A site built from exposed β-strands poses a mixed chemical problem: a binder must satisfy backbone hydrogen-bonding groups while accommodating aromatic, aliphatic and charged side chains that lie close together. The target here, a salivary secreted peptide from Aculeata, presents such a site to a 70-residue minibinder. Every structure and binding effect described below is computed, not measured.

Target sequence: MRFRFSAFLLLCAVSLATQEVWECQEDVDDELIWEYVVRRPYRIGGYQEVEADYGPTNARITCIRINSLSDEDNGAAWVTAGGIGYNFVKLKFRSKYSQGLHYRVFVYGRPTPRGLWLF

Starting binder sequence: MSLDEDFYDRALERFVEELKSDGDEVNYYEREGNVLMAEIRKSDGSIEEKQIYIDENGKFKPGPIIRIKQ

This is the structural model for those sequences.
């Protein structure tokens, strides 16, 4: 018998980054640089997993807001790479058993010293 | 210009047309307000979701590449 672990072990290793929503300082010159929606319909019989990658970009990320649009039925969301302080972010979302996902994500950043390249 | 539902509907159509012109096979598309979404099949058979959003000035802004795992 061998200990062959399937890919789902990766999720176990990232445990407990389960809470969403980071409150951000709102009185800085931060700009909304990325907005998107994670939406998967509910589906019986398993878990759903979504990965979303943003960047690299010409801005330093200062805030990531992940708003749950289905508080009782949503699962977990977390940063797997990059994030605040970086010019990129990788996010992962995992549903509850037999449930869907519905989040709206806002990423704010401050332009680099040459932030004119954001367009 | 007016950023209303009709504007967003036309923007979604344009977004899909650009994906097709880039050679992607578009399986499904929709929008949620100012966020435009499309599921595409790449030439290697992989499935991705592409998203963009429209800012308050009506400009298309880049979004993530979203990979869906089973």

In the starting model, the binder's fourth strand and the loop after it run along the target, with binder I65, R67 and K69 making backbone hydrogen bonds to target D53, E51 and E49, respectively. The binder's other strands meet the target mainly between W34 and R39. This design is the first running best, and each trial mutates the running best of the moment.

Does the E32F+Q51E variant outperform the running best in predicted binding? No, it underperforms. Binder E32, on the first strand, forms a salt bridge with target R39 and a hydrogen bond to target H102, while binder Q51, on the third, bonds to the backbone of target V37. The variant cannot be placed reliably. Phenylalanine lacks the charge and glutamate lacks the amide donor, so either mutation could be responsible.

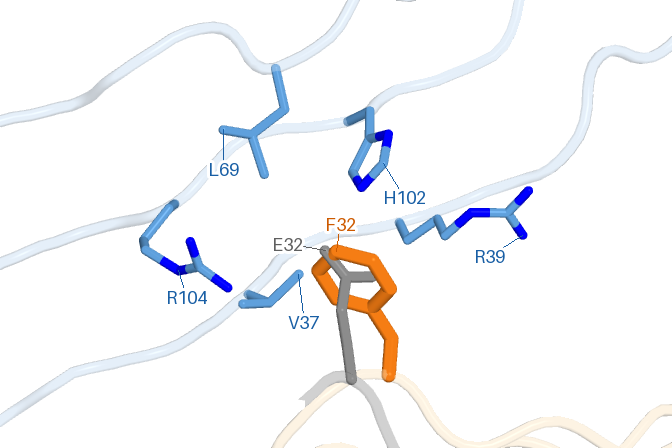
Binder E32F near target V37, R39, H102 and R104, with the old side chain in gray, the new one in orange and target residues in blue. Each close-up shows one of several predicted models, with close polar atoms joined by dashes; the text follows the consensus of the predictions, so the two can differ.

Good or bad for predicted binding: V35R+G63S+K69R? Bad. Binder V35, on the second strand, rests against target E35, Y36 and V37. Binder G63 grazes target W34, and binder K69 forms a salt bridge with target E51. No dependable arrangement emerges afterward. A long, charged arginine may fit poorly in the valine's place, but its effect is not isolated.

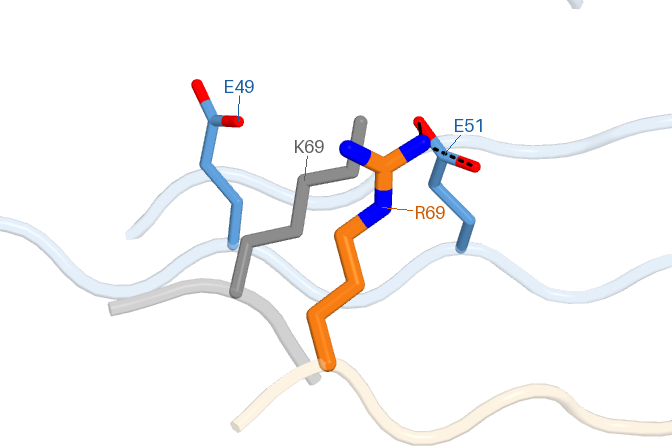
Binder K69R beside target E49 and E51.

Can I order V35L+I66W without worrying about losing binding? No, binding is predicted to drop. Both mutations enlarge nonpolar residues already in contact, binder V35 against target E35 through V37 and binder I66 against target A52. Crowding is a plausible cause, although the variant's position is too uncertain to show it.

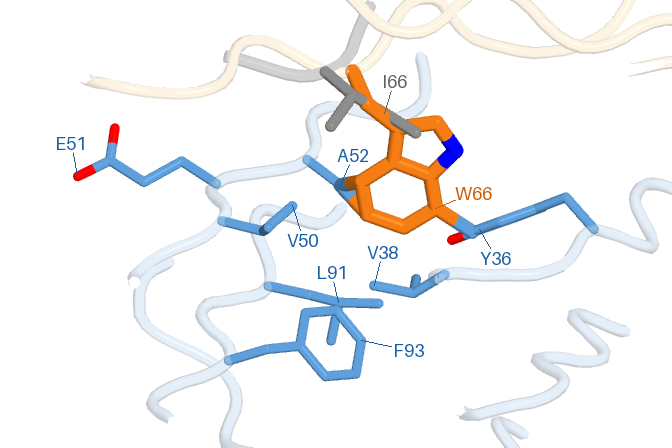
Binder I66W among target Y36, V38, V50 and A52.

Does the Y53K variant outperform the running best in modelled binding? Yes, it outperforms, and Y53K is carried forward. On the binder's third strand, tyrosine lies against target W34 and E35. Lysine keeps the contact with W34 and adds a hydrogen bond to the backbone of target I33, suggesting that a flexible hydrocarbon stem with a polar tip suits this spot. Binder Q51 also gains a hydrogen bond to target W34, while binder E32 loses its contacts with target V37, R39 and H102.

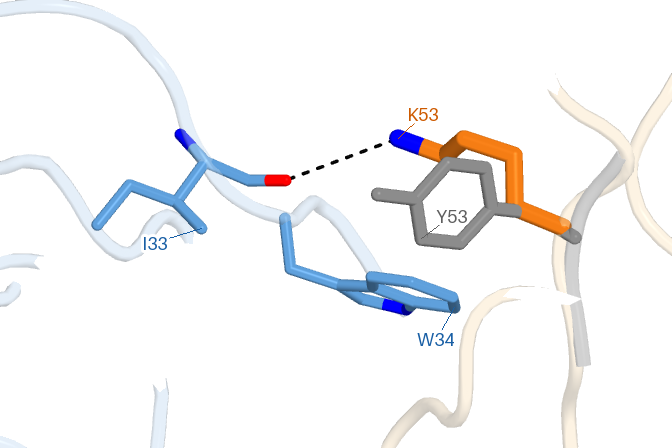
Binder Y53K near target I33 and W34, with the old binder laid onto the new pose.

Is R67E+I68Y good or bad for predicted binding? Bad, by a wide margin. On the binder's fourth strand, R67 forms a salt bridge with target D53, and I68 leans on target R40. The variant has no trustworthy placement. Glutamate would put a negative charge beside target E51 and D53, so repulsion is a reasonable inference, though the bulkier tyrosine may contribute.

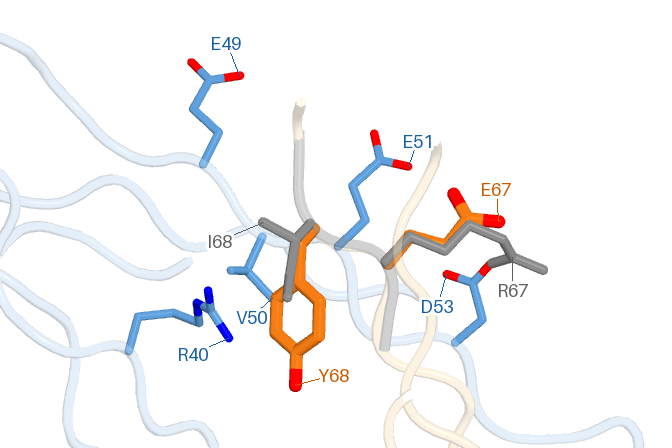
Binder R67E+I68Y near target R40, V50, E51 and D53, with the variant laid onto the earlier pose.

Can I order R67Y+Q70N and expect to keep binding? Yes, binding is predicted to improve, and both mutations join the running best. Binder Y67 retains the backbone bond to target E51 and trades the salt bridge with target D53 for packing against both residues. At the binder's tip, Q70 has no lasting partner, whereas N70 hydrogen-bonds to target R43 and pairs with the backbone of target E49. The gain may come from the ring, the anchored tail or both.

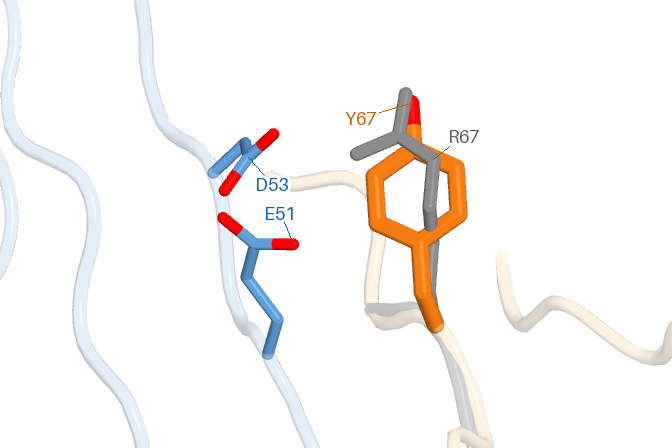
Binder R67Y beside target E51 and D53.

Is the I65T+I68V variant predicted to outperform the running best at binding? No, it underperforms. Binder T65 keeps the backbone bond to target D53, and binder V68 still touches target R40. The losses lie farther along: binder K69 gives up its salt bridge with target E51, and binder N70 its backbone pairing with target E49. The smaller side chains may support the tail less well.

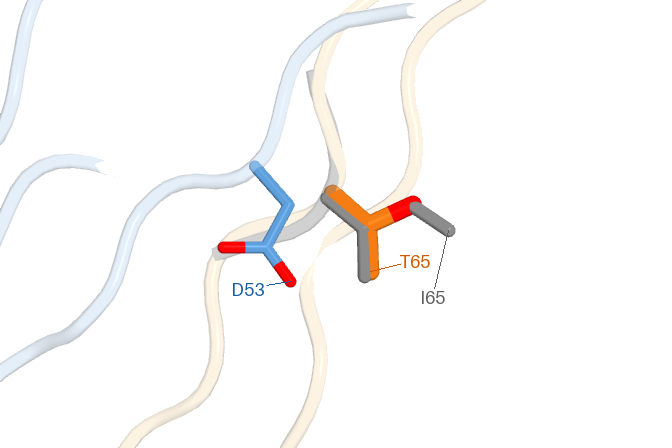
Binder I65T beside target D53.

Good or bad for modelled binding: I65V+I68L? Bad. Binder V65 preserves the backbone bond to target D53, and binder L68 reaches target V50 as well as R40. However, binder K69 loses both its backbone bond to target E49 and its salt bridge with target E51. Even conservative changes of shape appear able to disturb the neighboring loop.

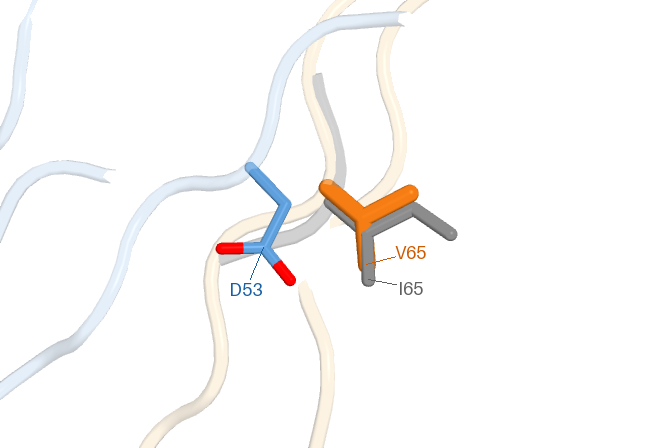
Binder I65V beside target D53.

Can I order I66E+I68Q without risking binding? No, predicted binding drops sharply. The two binder isoleucines lie against target A52 and R40, respectively, and with polar replacements no reliable complex emerges. A likely reason is that nonpolar packing is lost, while a glutamate would be costly to shield from water.

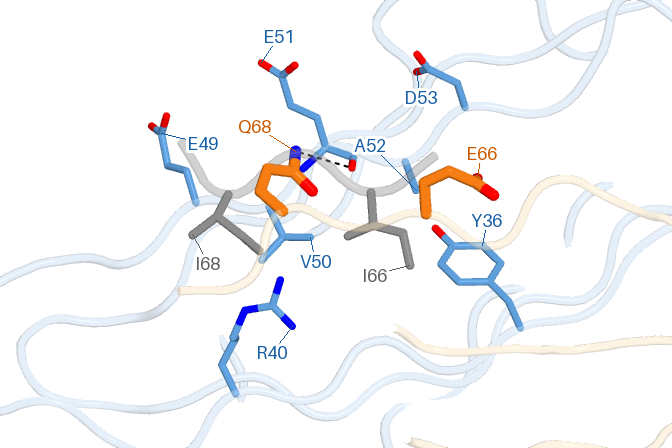
Binder I66E+I68Q near target Y36, R40, V50 and A52.

Does the E49M variant outperform the running best in computed binding? No, it underperforms badly. Binder E49, on the third strand, has no persistent target contact in the running best, yet the methionine variant cannot be positioned with confidence. This single mutation shows that the position matters, but these contacts do not explain why.

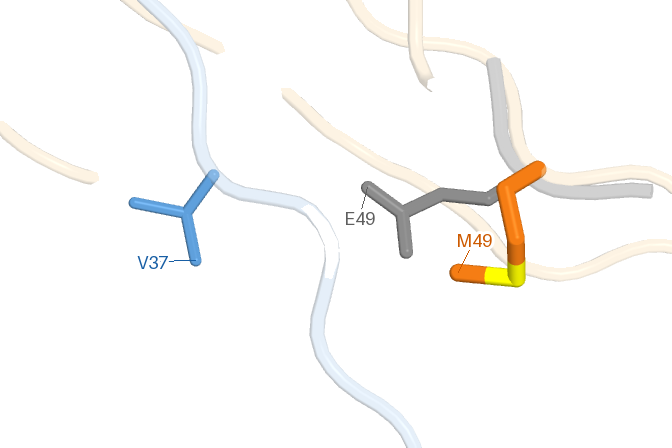
Binder E49M near target V37, with the variant laid onto the earlier pose.

Good or bad for predicted binding: I65V+I66V? Very bad. Each mutation trims one carbon from a side chain on the binder's fourth strand. Binder V65 still pairs with target D53, and binder V66 touches target V50 as well as A52, but binder N70 loses its backbone bond to target E49. Less complete packing may loosen the strand's end, although the visible changes are modest for so large a loss.

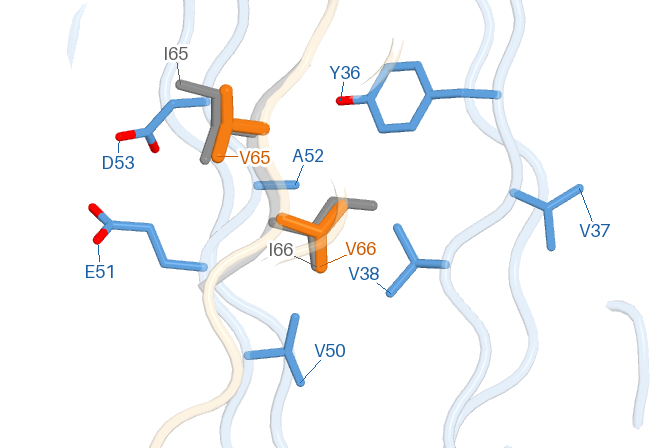
Binder I65V+I66V near target Y36, V38, V50, A52 and D53.

Can I order I52L+Y67F without worrying about losing binding? No, binding is expected to fall steeply. Binder residue 52, on the third strand, only brushes target W34 before and after. Binder F67 keeps the tyrosine's backbone bond to target E51 and its packing against target E51 and D53. The contacts leave the loss unexplained, and the missing hydroxyl cannot be separated from the altered branching at 52.

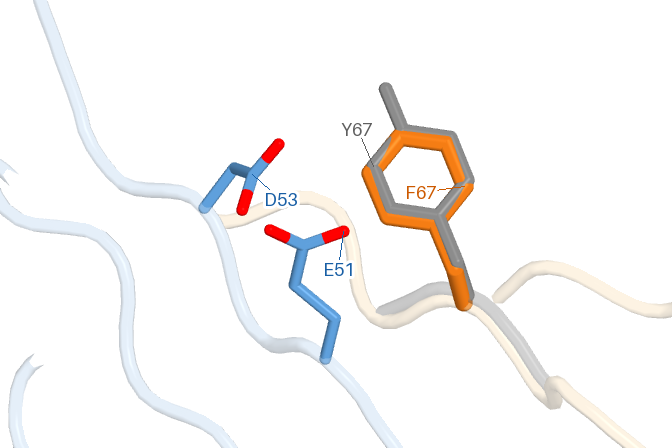
Binder Y67F beside target E51 and D53.

Does the Q51H+I65T+K69L variant outperform the running best in predicted binding? Yes, it outperforms, and all three mutations are kept. Binder Q51 by now only skims the target, whereas H51 packs against target W34. Binder T65 maintains the backbone bond to target D53. Binder L69 gives up the salt bridge with target E51 but stays paired with target E49 and reaches target V50 and K92. Elsewhere, binder E49 gains a salt bridge with target R40, and the backbone of binder P62 bonds to target W34, while binder N70 loses a hydrogen bond to target R43. Better packing at both ends of the site may explain the gain, but no single mutation can be credited.

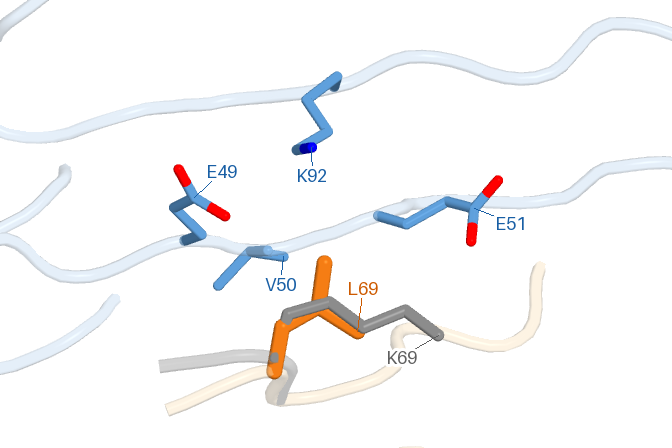
Binder K69L among target E49, V50, E51 and K92.

Good or bad for computed binding: I52V? Neither good nor bad, so the running best keeps I52. Both binder side chains make only glancing contact with target W34, which fits the neutral result. Binder N70 gains packing against target E49, while binder P62 loses its hydrogen bond to target W34.

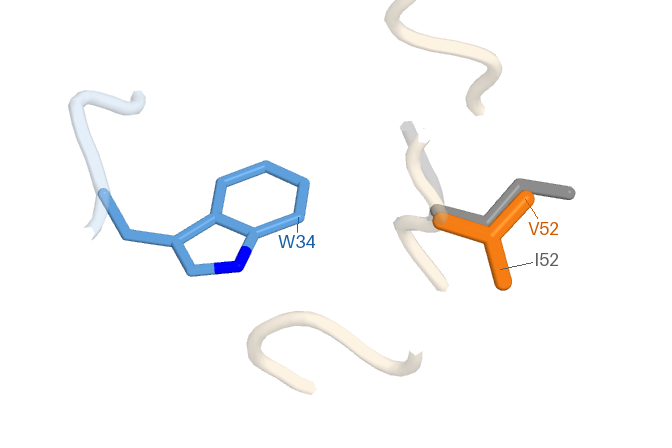
Binder I52V near target W34.

Can I order P62V+I68Y+L69H and expect binding to hold? No, a large drop is predicted. On the binder's fourth strand, V62 lacks proline's backbone bond to target W34, while Y68 touches target V50 in addition to R40. Binder H69 hydrogen-bonds to target E51 but abandons leucine's packing against target E49, V50 and K92. Binder E39 and E49 both lose their salt bridges with target R40, possibly because the tyrosine disturbs that arginine.

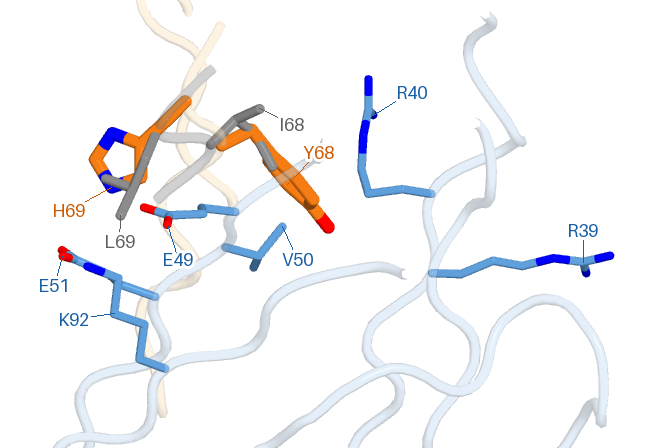
Binder I68Y+L69H near target R40, E49, V50, E51 and K92.

Is the T65R variant expected to outperform the running best at binding? No, it underperforms. Arginine keeps the backbone bond to target D53 but gains no salt bridge there. Meanwhile, contacts disappear between binder E49 and target R40, binder P62 and target W34, and binder I66 and target V38. A β-branched residue such as threonine may hold this strand in a more suitable shape.

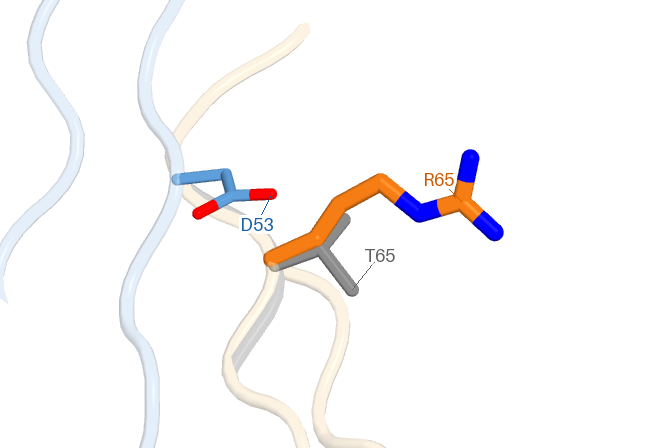
Binder T65R beside target D53.

Is K61N+I66S+L69A good or bad for predicted binding? Very bad. Binder residue 61 only grazes target W34 either way. Binder I66, however, nestles against target Y36, V38 and A52, which serine scarcely reaches. Binder A69 keeps the backbone bond to target E49 but loses leucine's contacts with target V50 and K92. Backbone pairing apparently needs support from side-chain packing.

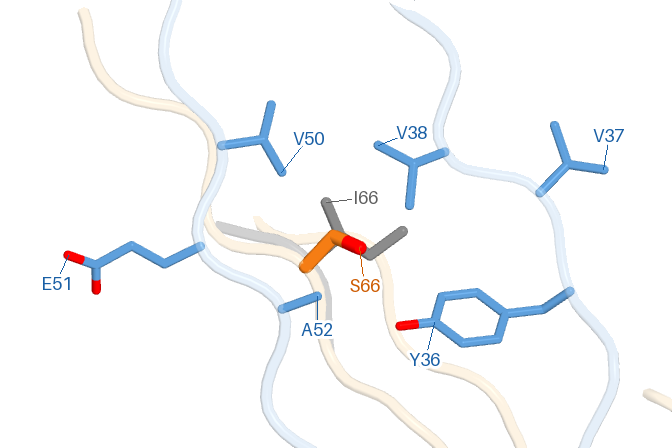
Binder I66S among target Y36, V38, V50 and A52.

Can I order E49A+L69V without risking binding? No, modelled binding drops greatly. Alanine removes the binder carboxylate that pairs with target R40, and valine shortens the binder side chain that reaches target V50 and K92. The variant's placement is uncertain. The earlier E49M result makes the lost glutamate a suspect, without clearing the valine.

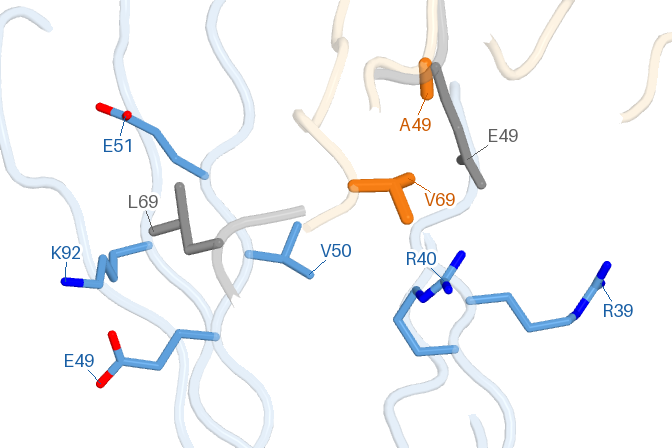
Binder E49A+L69V near target R40, E49, V50 and K92, with the variant laid onto the earlier pose.

Does the T65P variant outperform the running best in predicted binding? No, it falls far short. Binder T65 pairs with the backbone of target D53, as isoleucine, valine and arginine also do at this position. Proline has no backbone amide hydrogen and fits poorly within a paired strand, which probably explains why no convincing complex is found.

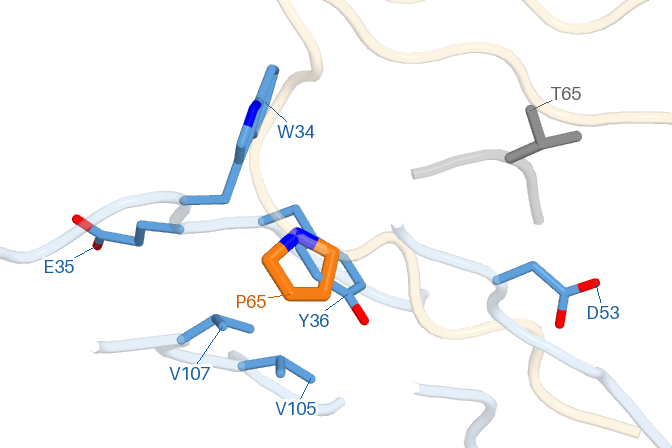
Binder T65P near target W34, Y36 and D53, with the variant laid onto the earlier pose.

The best design overall carries Q51H+Y53K+I65T+R67Y+K69L+Q70N. Its predicted binding is far better than that of the start, and its interface is modelled with confidence.

Final binder sequence: MSLDEDFYDRALERFVEELKSDGDEVNYYEREGNVLMAEIRKSDGSIEEKHIKIDENGKFKPGPTIYILN

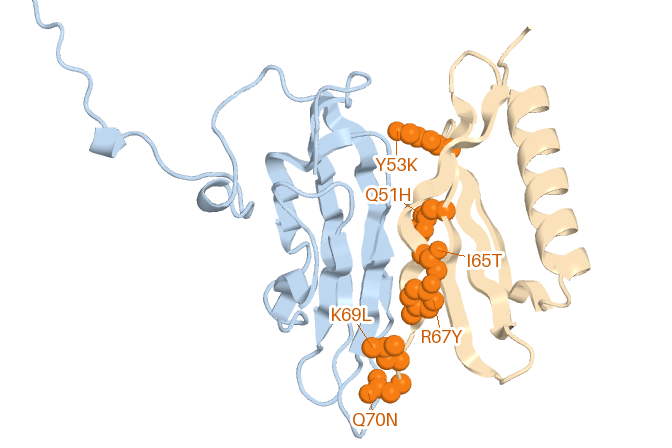
The whole final complex, with the target in pale blue, the binder in pale orange and side chains that differ from the start as orange spheres.

The predictions favor a binder whose positions 65, 67 and 69 pair through the backbone with target D53, E51 and E49. Along that stretch, the best design has compact threonine at 65, tyrosine at 67, leucine at 69 for nonpolar contact with target V50 and K92, and asparagine at 70 against the target loop containing R43, Y47 and Q48. Isoleucine is favored at binder 66, against target Y36, V38 and A52, and at binder 68, against target R40. Every trial replacing either one fares worse, though always alongside other mutations.

Around target W34, the models favor packing from binder V35, H51, K53 and P64, with a backbone hydrogen bond from binder P62. The lysine, which also bonds to the target backbone, is the only improvement demonstrated on its own. Near target R40, they favor the acidic binder residues E39 and E49.

The clearest things to avoid in the binder are proline or arginine at 65 and loss of the glutamate at 49. Combined mutations also argue against larger residues at 35, negative charge at 67, and polar, smaller or much bulkier replacements at 66 and 68.